A tryptophan sits on a helix at the heart of this site, with arginines nearby offering both charge and long side chains to lean against. It belongs to our target, a peptidase M41 domain-containing protein from green plants (Viridiplantae), and facing it is a helical minibinder of 76 residues.

Target sequence: MYANCCSAPFLLDRVLKHEAAHFLLGYLVGVPITGYSVELGREHTEFAEAKIQQRIIERQLTDEEIDSLALVAVAGMAAEGREYEEVMGQTADLYDLQRLLLRSKTKLSDAQQQNITRWAVWSAAGLLRSHAEEHKALIEAMRRGASVAECVQVIESAGGSK

Starting binder: EELSEDEEEIIEEIVDFFLNIGEDEESAHASREKFDQIFEFLKKNPEIKKKFLKRLAEENGEVAKFALVFLLPEDQ

Predicted starting complex, target first:
């Protein structure tokens, strides 16, 4: 159990890559961000939309909302998949995506859910590739414990015209 | 095996879509609709699908490799 403490720097880098991807894609699709954590075992990115929609619980999501939120949900696994052949951390992202899809206004068959998953991962990987400089800058900002506002500023400075 | 000029064009268009997905300013929903249409086309045209997958497997991109992992185990 504590044997993994000797690998902590590699785990932190992977966590940073993963959570920075969630943050960045949330920013790109316009989901308000309320917080994040890269602490091992408590890593996450918080979105105001998810908290509000969770409380309403019965609000069905439009196809447009589902598609945008699906990109954010798989962002972490898409980031890890781009740099490693073995994709780590993807179980949590896929679980979050499955929960999201249950809220779709349009009833989705299993085949449709698989297609959305395929599309979301491919498209998220493309977004991350197009915004690689933002992703790198965000990773470094998160490493030093930057505030949400500072993280947004870092994305905007690194991207320029994006 | 011989491909018509039209089939080769279609395959390259589909490959280009997948290699550049997420990189344009198209909305997420419009991108997903295009993806779904292409996927249905490949399901209805299994010979083109086989050649598309072979062509995609020749790409060195990480997106192409990841897509092959998700596509090949599916019954399509």

Every structure and every effect on binding described here is a computational prediction, with nothing measured at the bench.

At the start, that tryptophan, target Trp122, is surrounded by the binder's Phe18 and Ile21 from helix 1, Phe35 from helix 2, and Val63, Ala67 and Leu71 from helix 4. Binder Arg32 lies against target Trp119 and forms a salt bridge with target Asp67. Each step mutates the best binder so far, called the parent.

Step 1 makes Phe18His, Ile21Leu, Phe35Glu and Val63Ala, and what this does to predicted binding is essentially nothing. His18 still meets target Trp122, and Leu21 adds target Trp119 to its neighbors. Glu35 keeps only Trp119, while Ala63 hardly reaches Trp122. Binder Leu56 now touches Trp122 and binder Glu62 pairs with target Arg129, which may offset the losses. The parent stays.

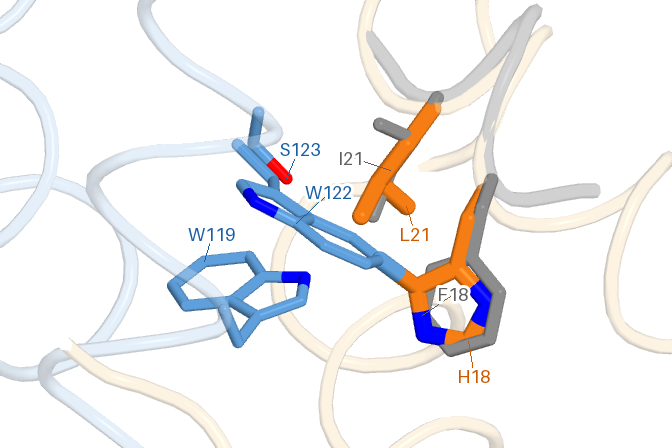
Ile21Leu and Phe18His beside target Trp119, Trp122 and Ser123, with old side chains gray, new ones orange and target residues blue. These views use one predicted model apiece and draw its polar contacts as dashes; the text counts only contacts that most of the models share.

What is modeled in step 2 is Lys43Gln, Phe66Leu, Ala67Phe and Val69Met, and the set appears to enhance binding. On helix 4, Leu66 trades target Val121 for Gly81, Arg82 and Trp122. Phe67 offers Trp122 a ring in place of a methyl group, and Met69 reaches target Gly81, where valine had no lasting contact. Position 43 stays off the interface, so broader nonpolar coverage by helix 4 is the likely benefit. All four mutations carry forward.

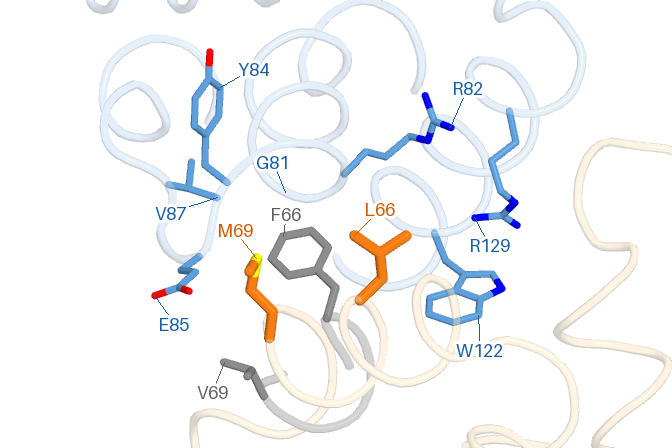
Phe66Leu and Val69Met near target Gly81, Arg82, Glu85 and Trp122.

In step 3, the Phe18Arg, Glu23Asp and Arg32Tyr variant is predicted to lose much of the parent's binding strength. It cannot be placed reliably, leaving only the old contacts as clues. Tyrosine cannot reproduce Arg32's salt bridge to target Asp67, and Arg18 puts a charge where a ring met target Trp122. Either could matter, and the set is dropped.

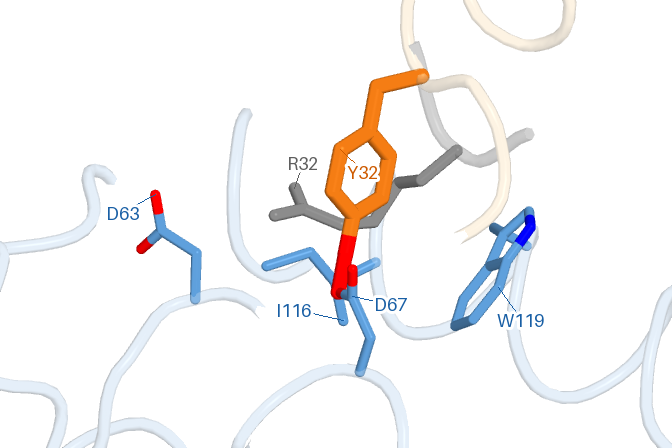
Arg32Tyr with target Asp63, Asp67, Ile116 and Trp119.

Step 4 brings Ile21Leu, Gly22Tyr and Phe70Leu, which are expected to strengthen the complex. Gly22, on helix 1, only grazed the target. Tyrosine there lies across target Trp122, Ala125, Gly126 and Arg129 and hydrogen bonds to Arg82. The binder shifts, bringing its Glu25 to target Leu127 and His131. Leu21 and Leu70 each touch less than their predecessors, so Tyr22 is the probable contributor, though it is not tested alone. This becomes the parent.

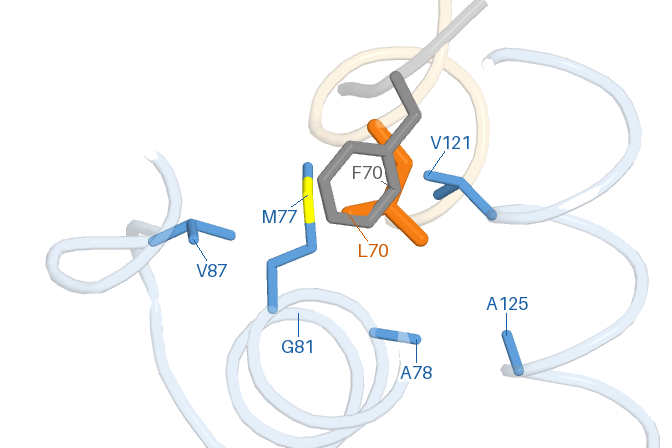
Phe70Leu among target Met77, Gly81, Val87 and Val121.

If Phe18Met, Glu25Gly and Lys65Glu are introduced, as in step 5, binding is predicted to weaken. Met18 preserves the contacts with target Trp122, but Gly25 gives up the hydrogen bond to target His131. On helix 4, Lys65 had a salt bridge with target Glu85. Glutamate loses it, and the like charges may repel. None of these is kept.

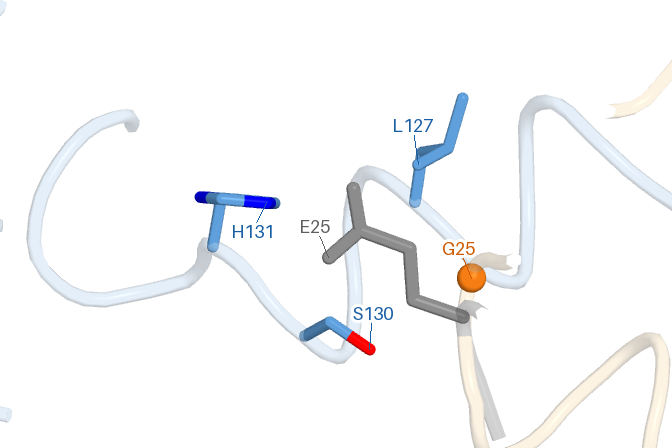
Glu25Gly beside target Leu127, Ser130 and His131.

What step 6, with Leu21Phe, Glu23Lys and Leu70Arg, does to computed binding is reduce it sharply. Phe21 still finds target Trp122, but Lys23 loses the backbone hydrogen bond to target Arg129, and Arg70 leaves target Val121. The binder moves, taking its Tyr22 off target Arg82 and Trp122. A charged side chain plausibly fits poorly in Leu70's nonpolar spot. The parent stands.

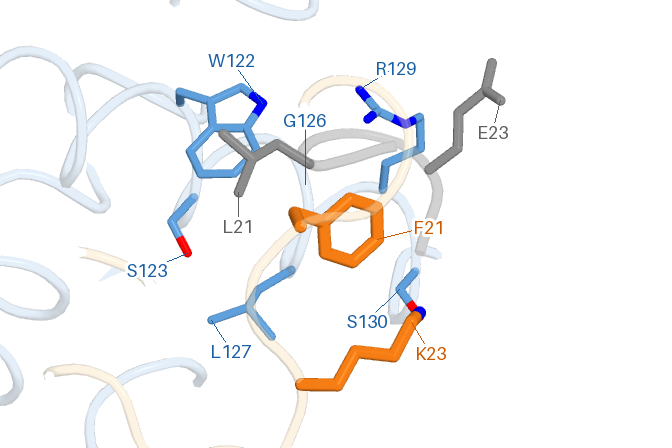
Leu21Phe and Glu23Lys near target Trp122, Gly126, Arg129 and Ser130.

Step 7 models Phe18Met, Glu25Gly and Phe39Met, which appear to impair binding severely. Phe39, on helix 2, rested against target Arg118, which methionine scarcely reaches. The salt bridge from binder Lys65 also disappears. The other two mutations were part of the milder loss in step 5, hinting that the ring at 39 is useful. The variant is set aside.

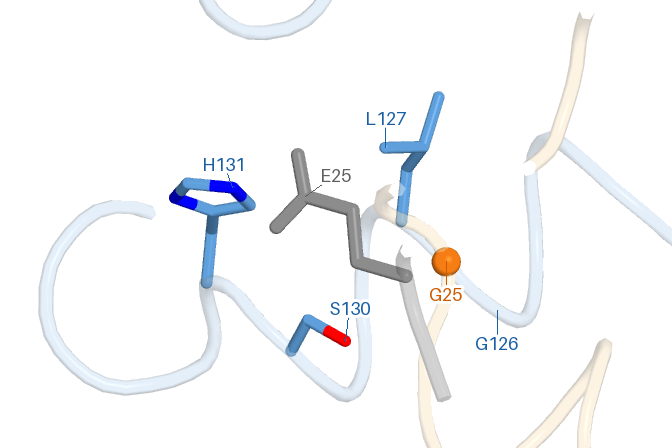
Glu25Gly with target Gly126, Leu127, Ser130 and His131.

In step 8, the modeled interaction of the Phe18Met, Tyr22Phe and Asp36Met variant loses strength against the parent. Met18 and Met36 keep the existing partners. Phe22, however, lacks the hydroxyl that can bond to target Arg82, and in a shifted pose it sits by target Leu71 and Leu127. That hydroxyl may help hold helix 1 in position. The parent is retained.

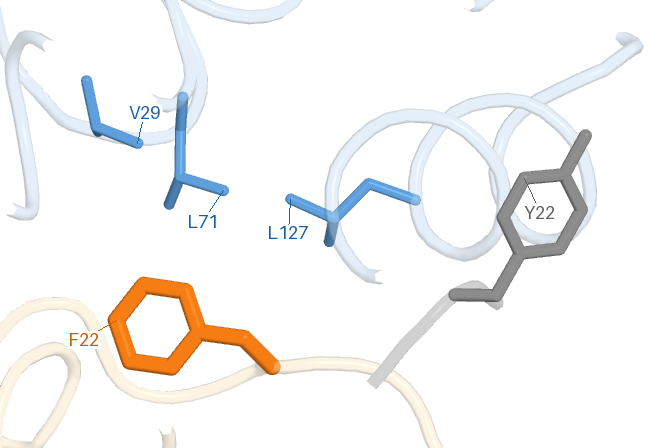
Tyr22Phe near target Val29, Leu71 and Leu127, with the old binder laid onto the new pose.

Step 9 combines Asp36Met, Ile48Met, Val63Gly and Lys65Glu, and is expected to weaken the complex greatly. Met36 still touches target Asn115, and position 48, on helix 3, remains out of contact. Helix 4 looks the likelier cause: Gly63 lets go of target Trp122, Glu65 loses target Glu85, and the binder shifts. Glycine also tends to destabilize helices. Nothing carries forward.

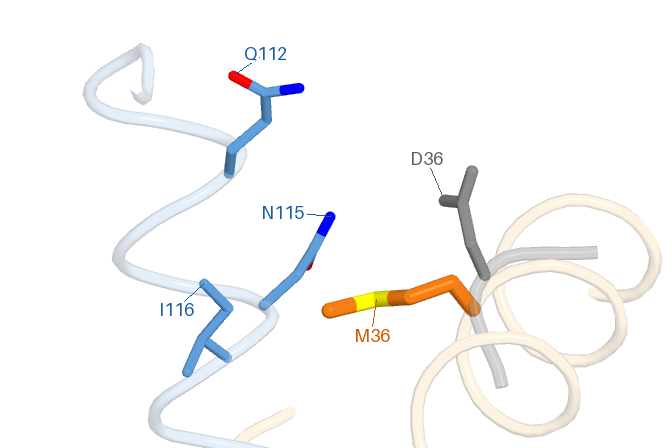
Asp36Met by target Gln112, Asn115 and Ile116, with the old binder overlaid on the new pose.

If the binder takes Phe18Leu, Tyr22Glu and Met69Thr, as in step 10, predicted binding falls steeply. Leu18 holds on to target Trp122. Glu22 hydrogen bonds to target Ser130 in a shifted pose, but abandons Arg82 and Trp122. Met69 lay along target Gly81 and the Glu85 to Val87 loop, a stretch that threonine seems too short to reach. The parent is unchanged.

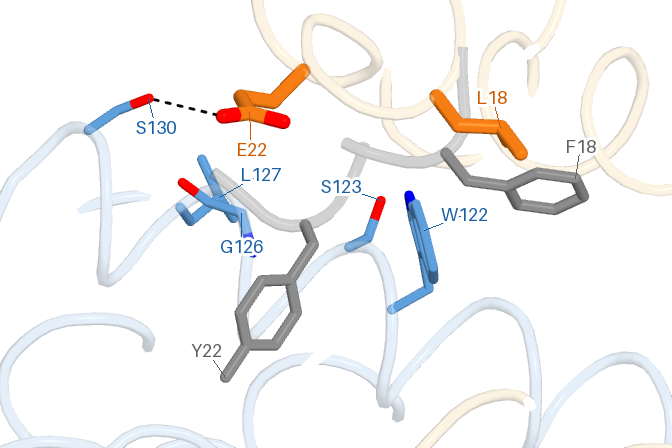
Tyr22Glu and Phe18Leu near target Trp122, Gly126, Leu127 and Ser130, with the old binder laid onto the new pose.

Step 11 makes Glu25Gly, Asp36Met and Met69Leu, and what they do to modeled binding is improve it. Asp36 touched only target Asn115, whereas the longer, nonpolar methionine also covers Gln112 and Ile116. Leu69 keeps all of methionine's partners. Gly25 makes a backbone hydrogen bond to target Ser130, while binder Glu26 takes over the bond to target His131. Gly25 and Met36 both appeared in losing variants, so the accompanying mutations evidently matter. All three enter the parent.

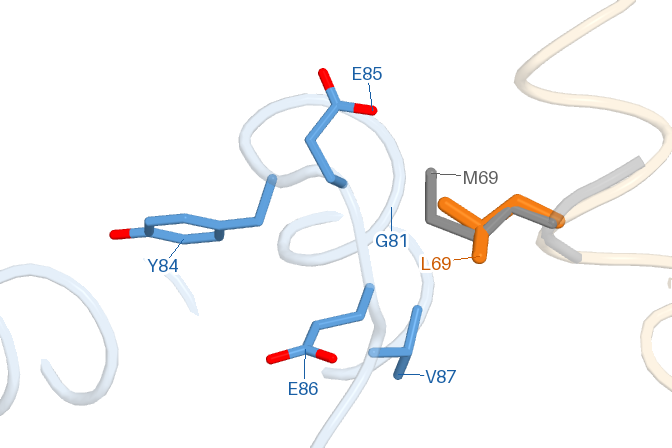
Met69Leu against target Gly81, Tyr84, Glu85, Glu86 and Val87.

Modeled in step 12 are Val63Gly, Lys65Glu and Leu69Met, which appear to damage binding badly. Glu65 finds a salt bridge with target Arg82 in place of Glu85, but Gly63 loses target Trp122 and Met69 has no lasting contact. The binder shifts and its Tyr22 is displaced. A new salt bridge apparently cannot pay for so much lost packing, and the parent stays.

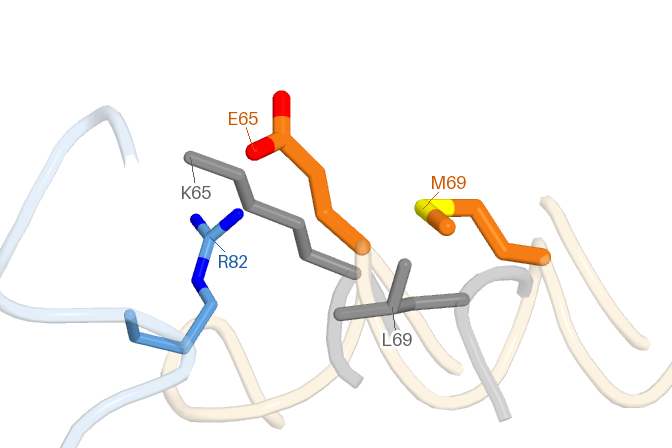
Leu69Met and Lys65Glu with target Arg82, the old binder superimposed on the new pose.

In step 13, the Glu23Asp, Phe35His, Phe39Tyr and Glu40Arg variant makes a far weaker predicted interaction than the parent. No trustworthy pose emerges to explain it. In the parent, Phe35 and Phe39 together cover target Asn115, Arg118, Trp119 and Trp122. More polar rings might suit that surface less, although step 1 tolerated glutamate at 35. The set is discarded.

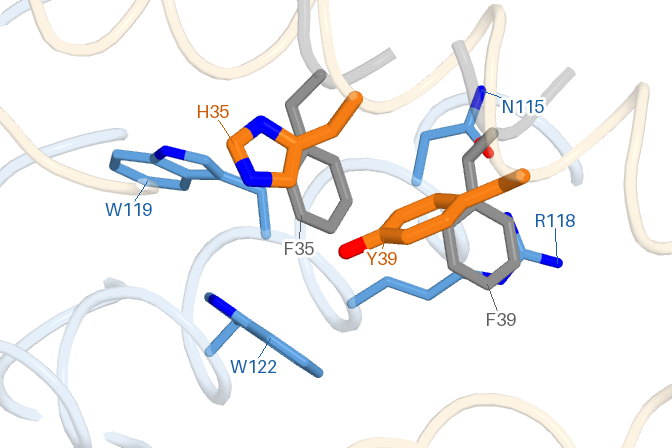
Phe35His and Phe39Tyr with target Asn115, Arg118, Trp119 and Trp122.

Step 14's Gly25Phe, His29Met and Leu70Gln are expected to leave the complex much weaker. Again the binder has no dependable placement. Leu70 sat among target Ala78, Gly81 and Val121, whose side chains offer glutamine no hydrogen bonds. That echoes Leu70Arg, but added bulk at 25, or replacing His29 beside target Asp67 and Ser68, could also contribute. The parent remains.

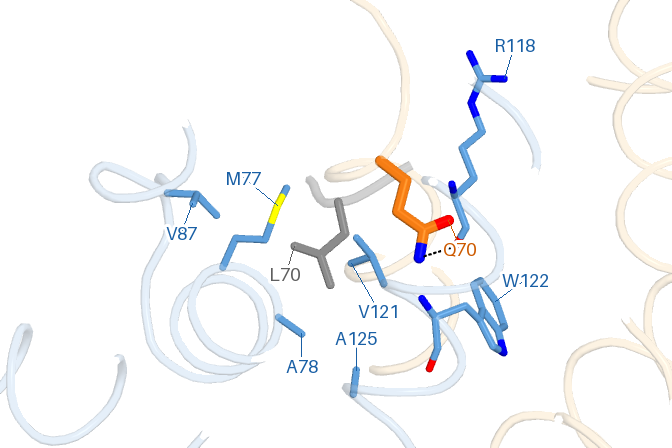
Leu70Gln among target Met77, Ala78, Val87 and Val121.

If Phe18Tyr, Phe35Leu, Glu40Asp and Leu66Phe go in, as in step 15, computed binding drops sharply. Tyr18 touches target Trp122 and Asp40 stays peripheral, while Leu35 keeps target Trp119 but loses Arg118 and Trp122. Phe66 spreads onto target Ala125 as binder Tyr22 loses both that residue and its bond to target Arg82, suggesting that the two rings compete for room. These mutations are left behind.

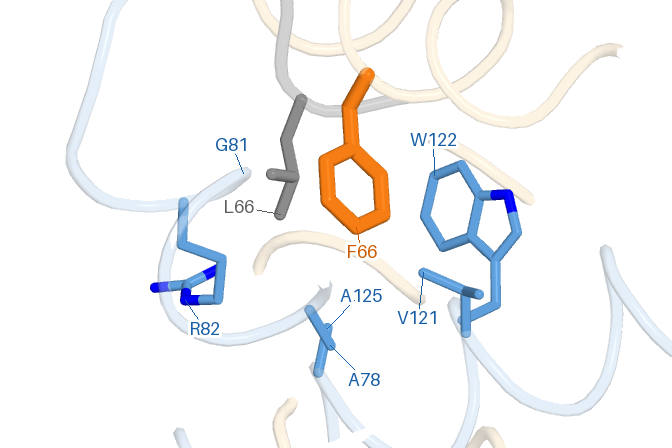
Leu66Phe beside target Gly81, Arg82, Val121, Trp122 and Ala125.

What Glu5Leu, Tyr22Phe and Leu69Met do in step 16 is greatly reduce predicted binding. Position 5 is away from the interface. Phe22 retains tyrosine's packing but loses the hydrogen bond to target Arg82, and Met69 touches target Gly81 without the adjoining loop. Since methionine served at 69 in earlier parents, suspicion falls on the missing hydroxyl, though the effects are not separated. The parent holds.

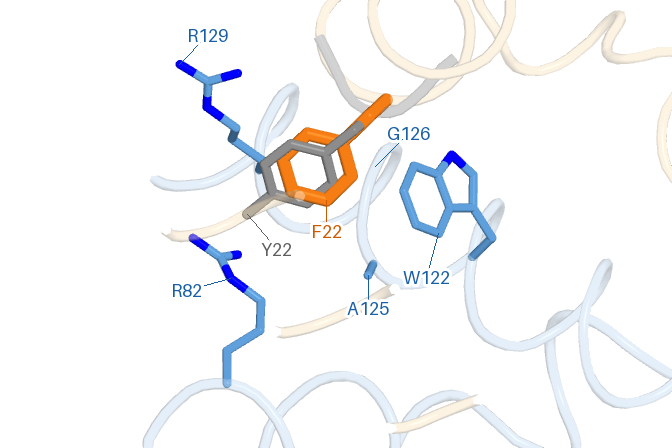
Tyr22Phe with target Arg82, Trp122, Ala125, Gly126 and Arg129.

Step 17 models Phe18Leu, Gly25Ile and Glu26Arg, and they appear to impair binding heavily. Leu18 stays on target Trp122, but the hydrogen bonds from 25 and 26 to target Ser130 and His131 are gone. In a shifted pose, Ile25 meets target Leu28 and Val29, and binder Tyr22 loses target Arg82. A branched side chain may fit poorly at this end of helix 2. The variant is not kept.

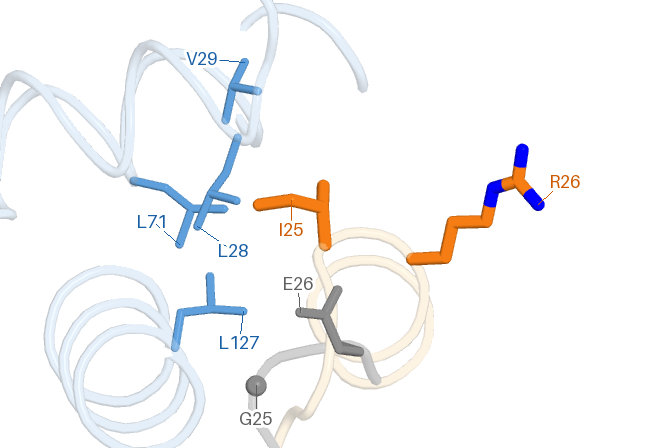
Gly25Ile and Glu26Arg near target Leu28, Val29, Leu71 and Leu127, with the old binder laid onto the new pose.

The best design overall comes from step 11, with a confidently modeled interface and far better predicted binding than the start. It carries Ile21Leu, Gly22Tyr, Glu25Gly, Asp36Met, Lys43Gln, Phe66Leu, Ala67Phe, Val69Leu and Phe70Leu.

Final binder: EELSEDEEEIIEEIVDFFLNLYEDGESAHASREKFMQIFEFLQKNPEIKKKFLKRLAEENGEVAKLFLLLLLPEDQ

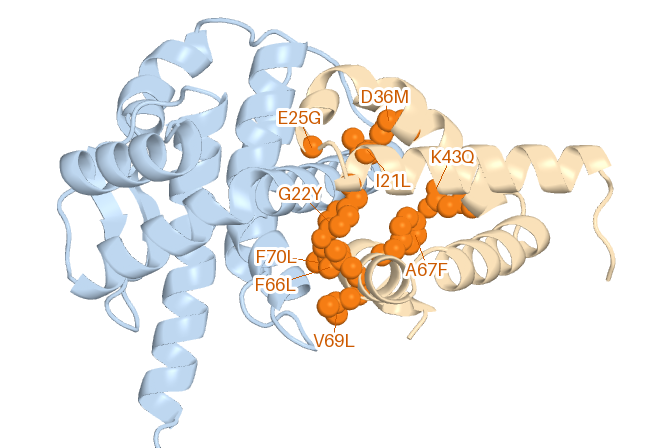
The final complex, with the target pale blue, the binder pale orange and side chains that differ from the start as orange spheres.

So what does this target want? Mutations always came in groups, so each preference is an inference. The predictions favor a nonpolar collar around target Trp122, built from binder Leu21, Phe35, Val63, Leu66, Phe67 and Leu71. They favor tyrosine at 22, whose ring joins that collar while its hydroxyl reaches target Arg82. On helix 4, leucines at 69 and 70 suit the surface around target Gly81, Val87 and Val121, and lysine at 65 complements target Glu85. On helix 2, the favored design has glycine at 25, Glu26 facing target His131, Arg32 paired with target Asp67, and large nonpolar side chains at 36 and 39 beside target Asn115.

The predictions lean against losing the hydroxyl or ring at 22, bulky nonpolar residues at 25, glycine at 63, negative charge at 65, and polar side chains at 69 or 70. Above all, they favor combinations that leave the binder's Tyr22 seated between target Arg82 and Trp122.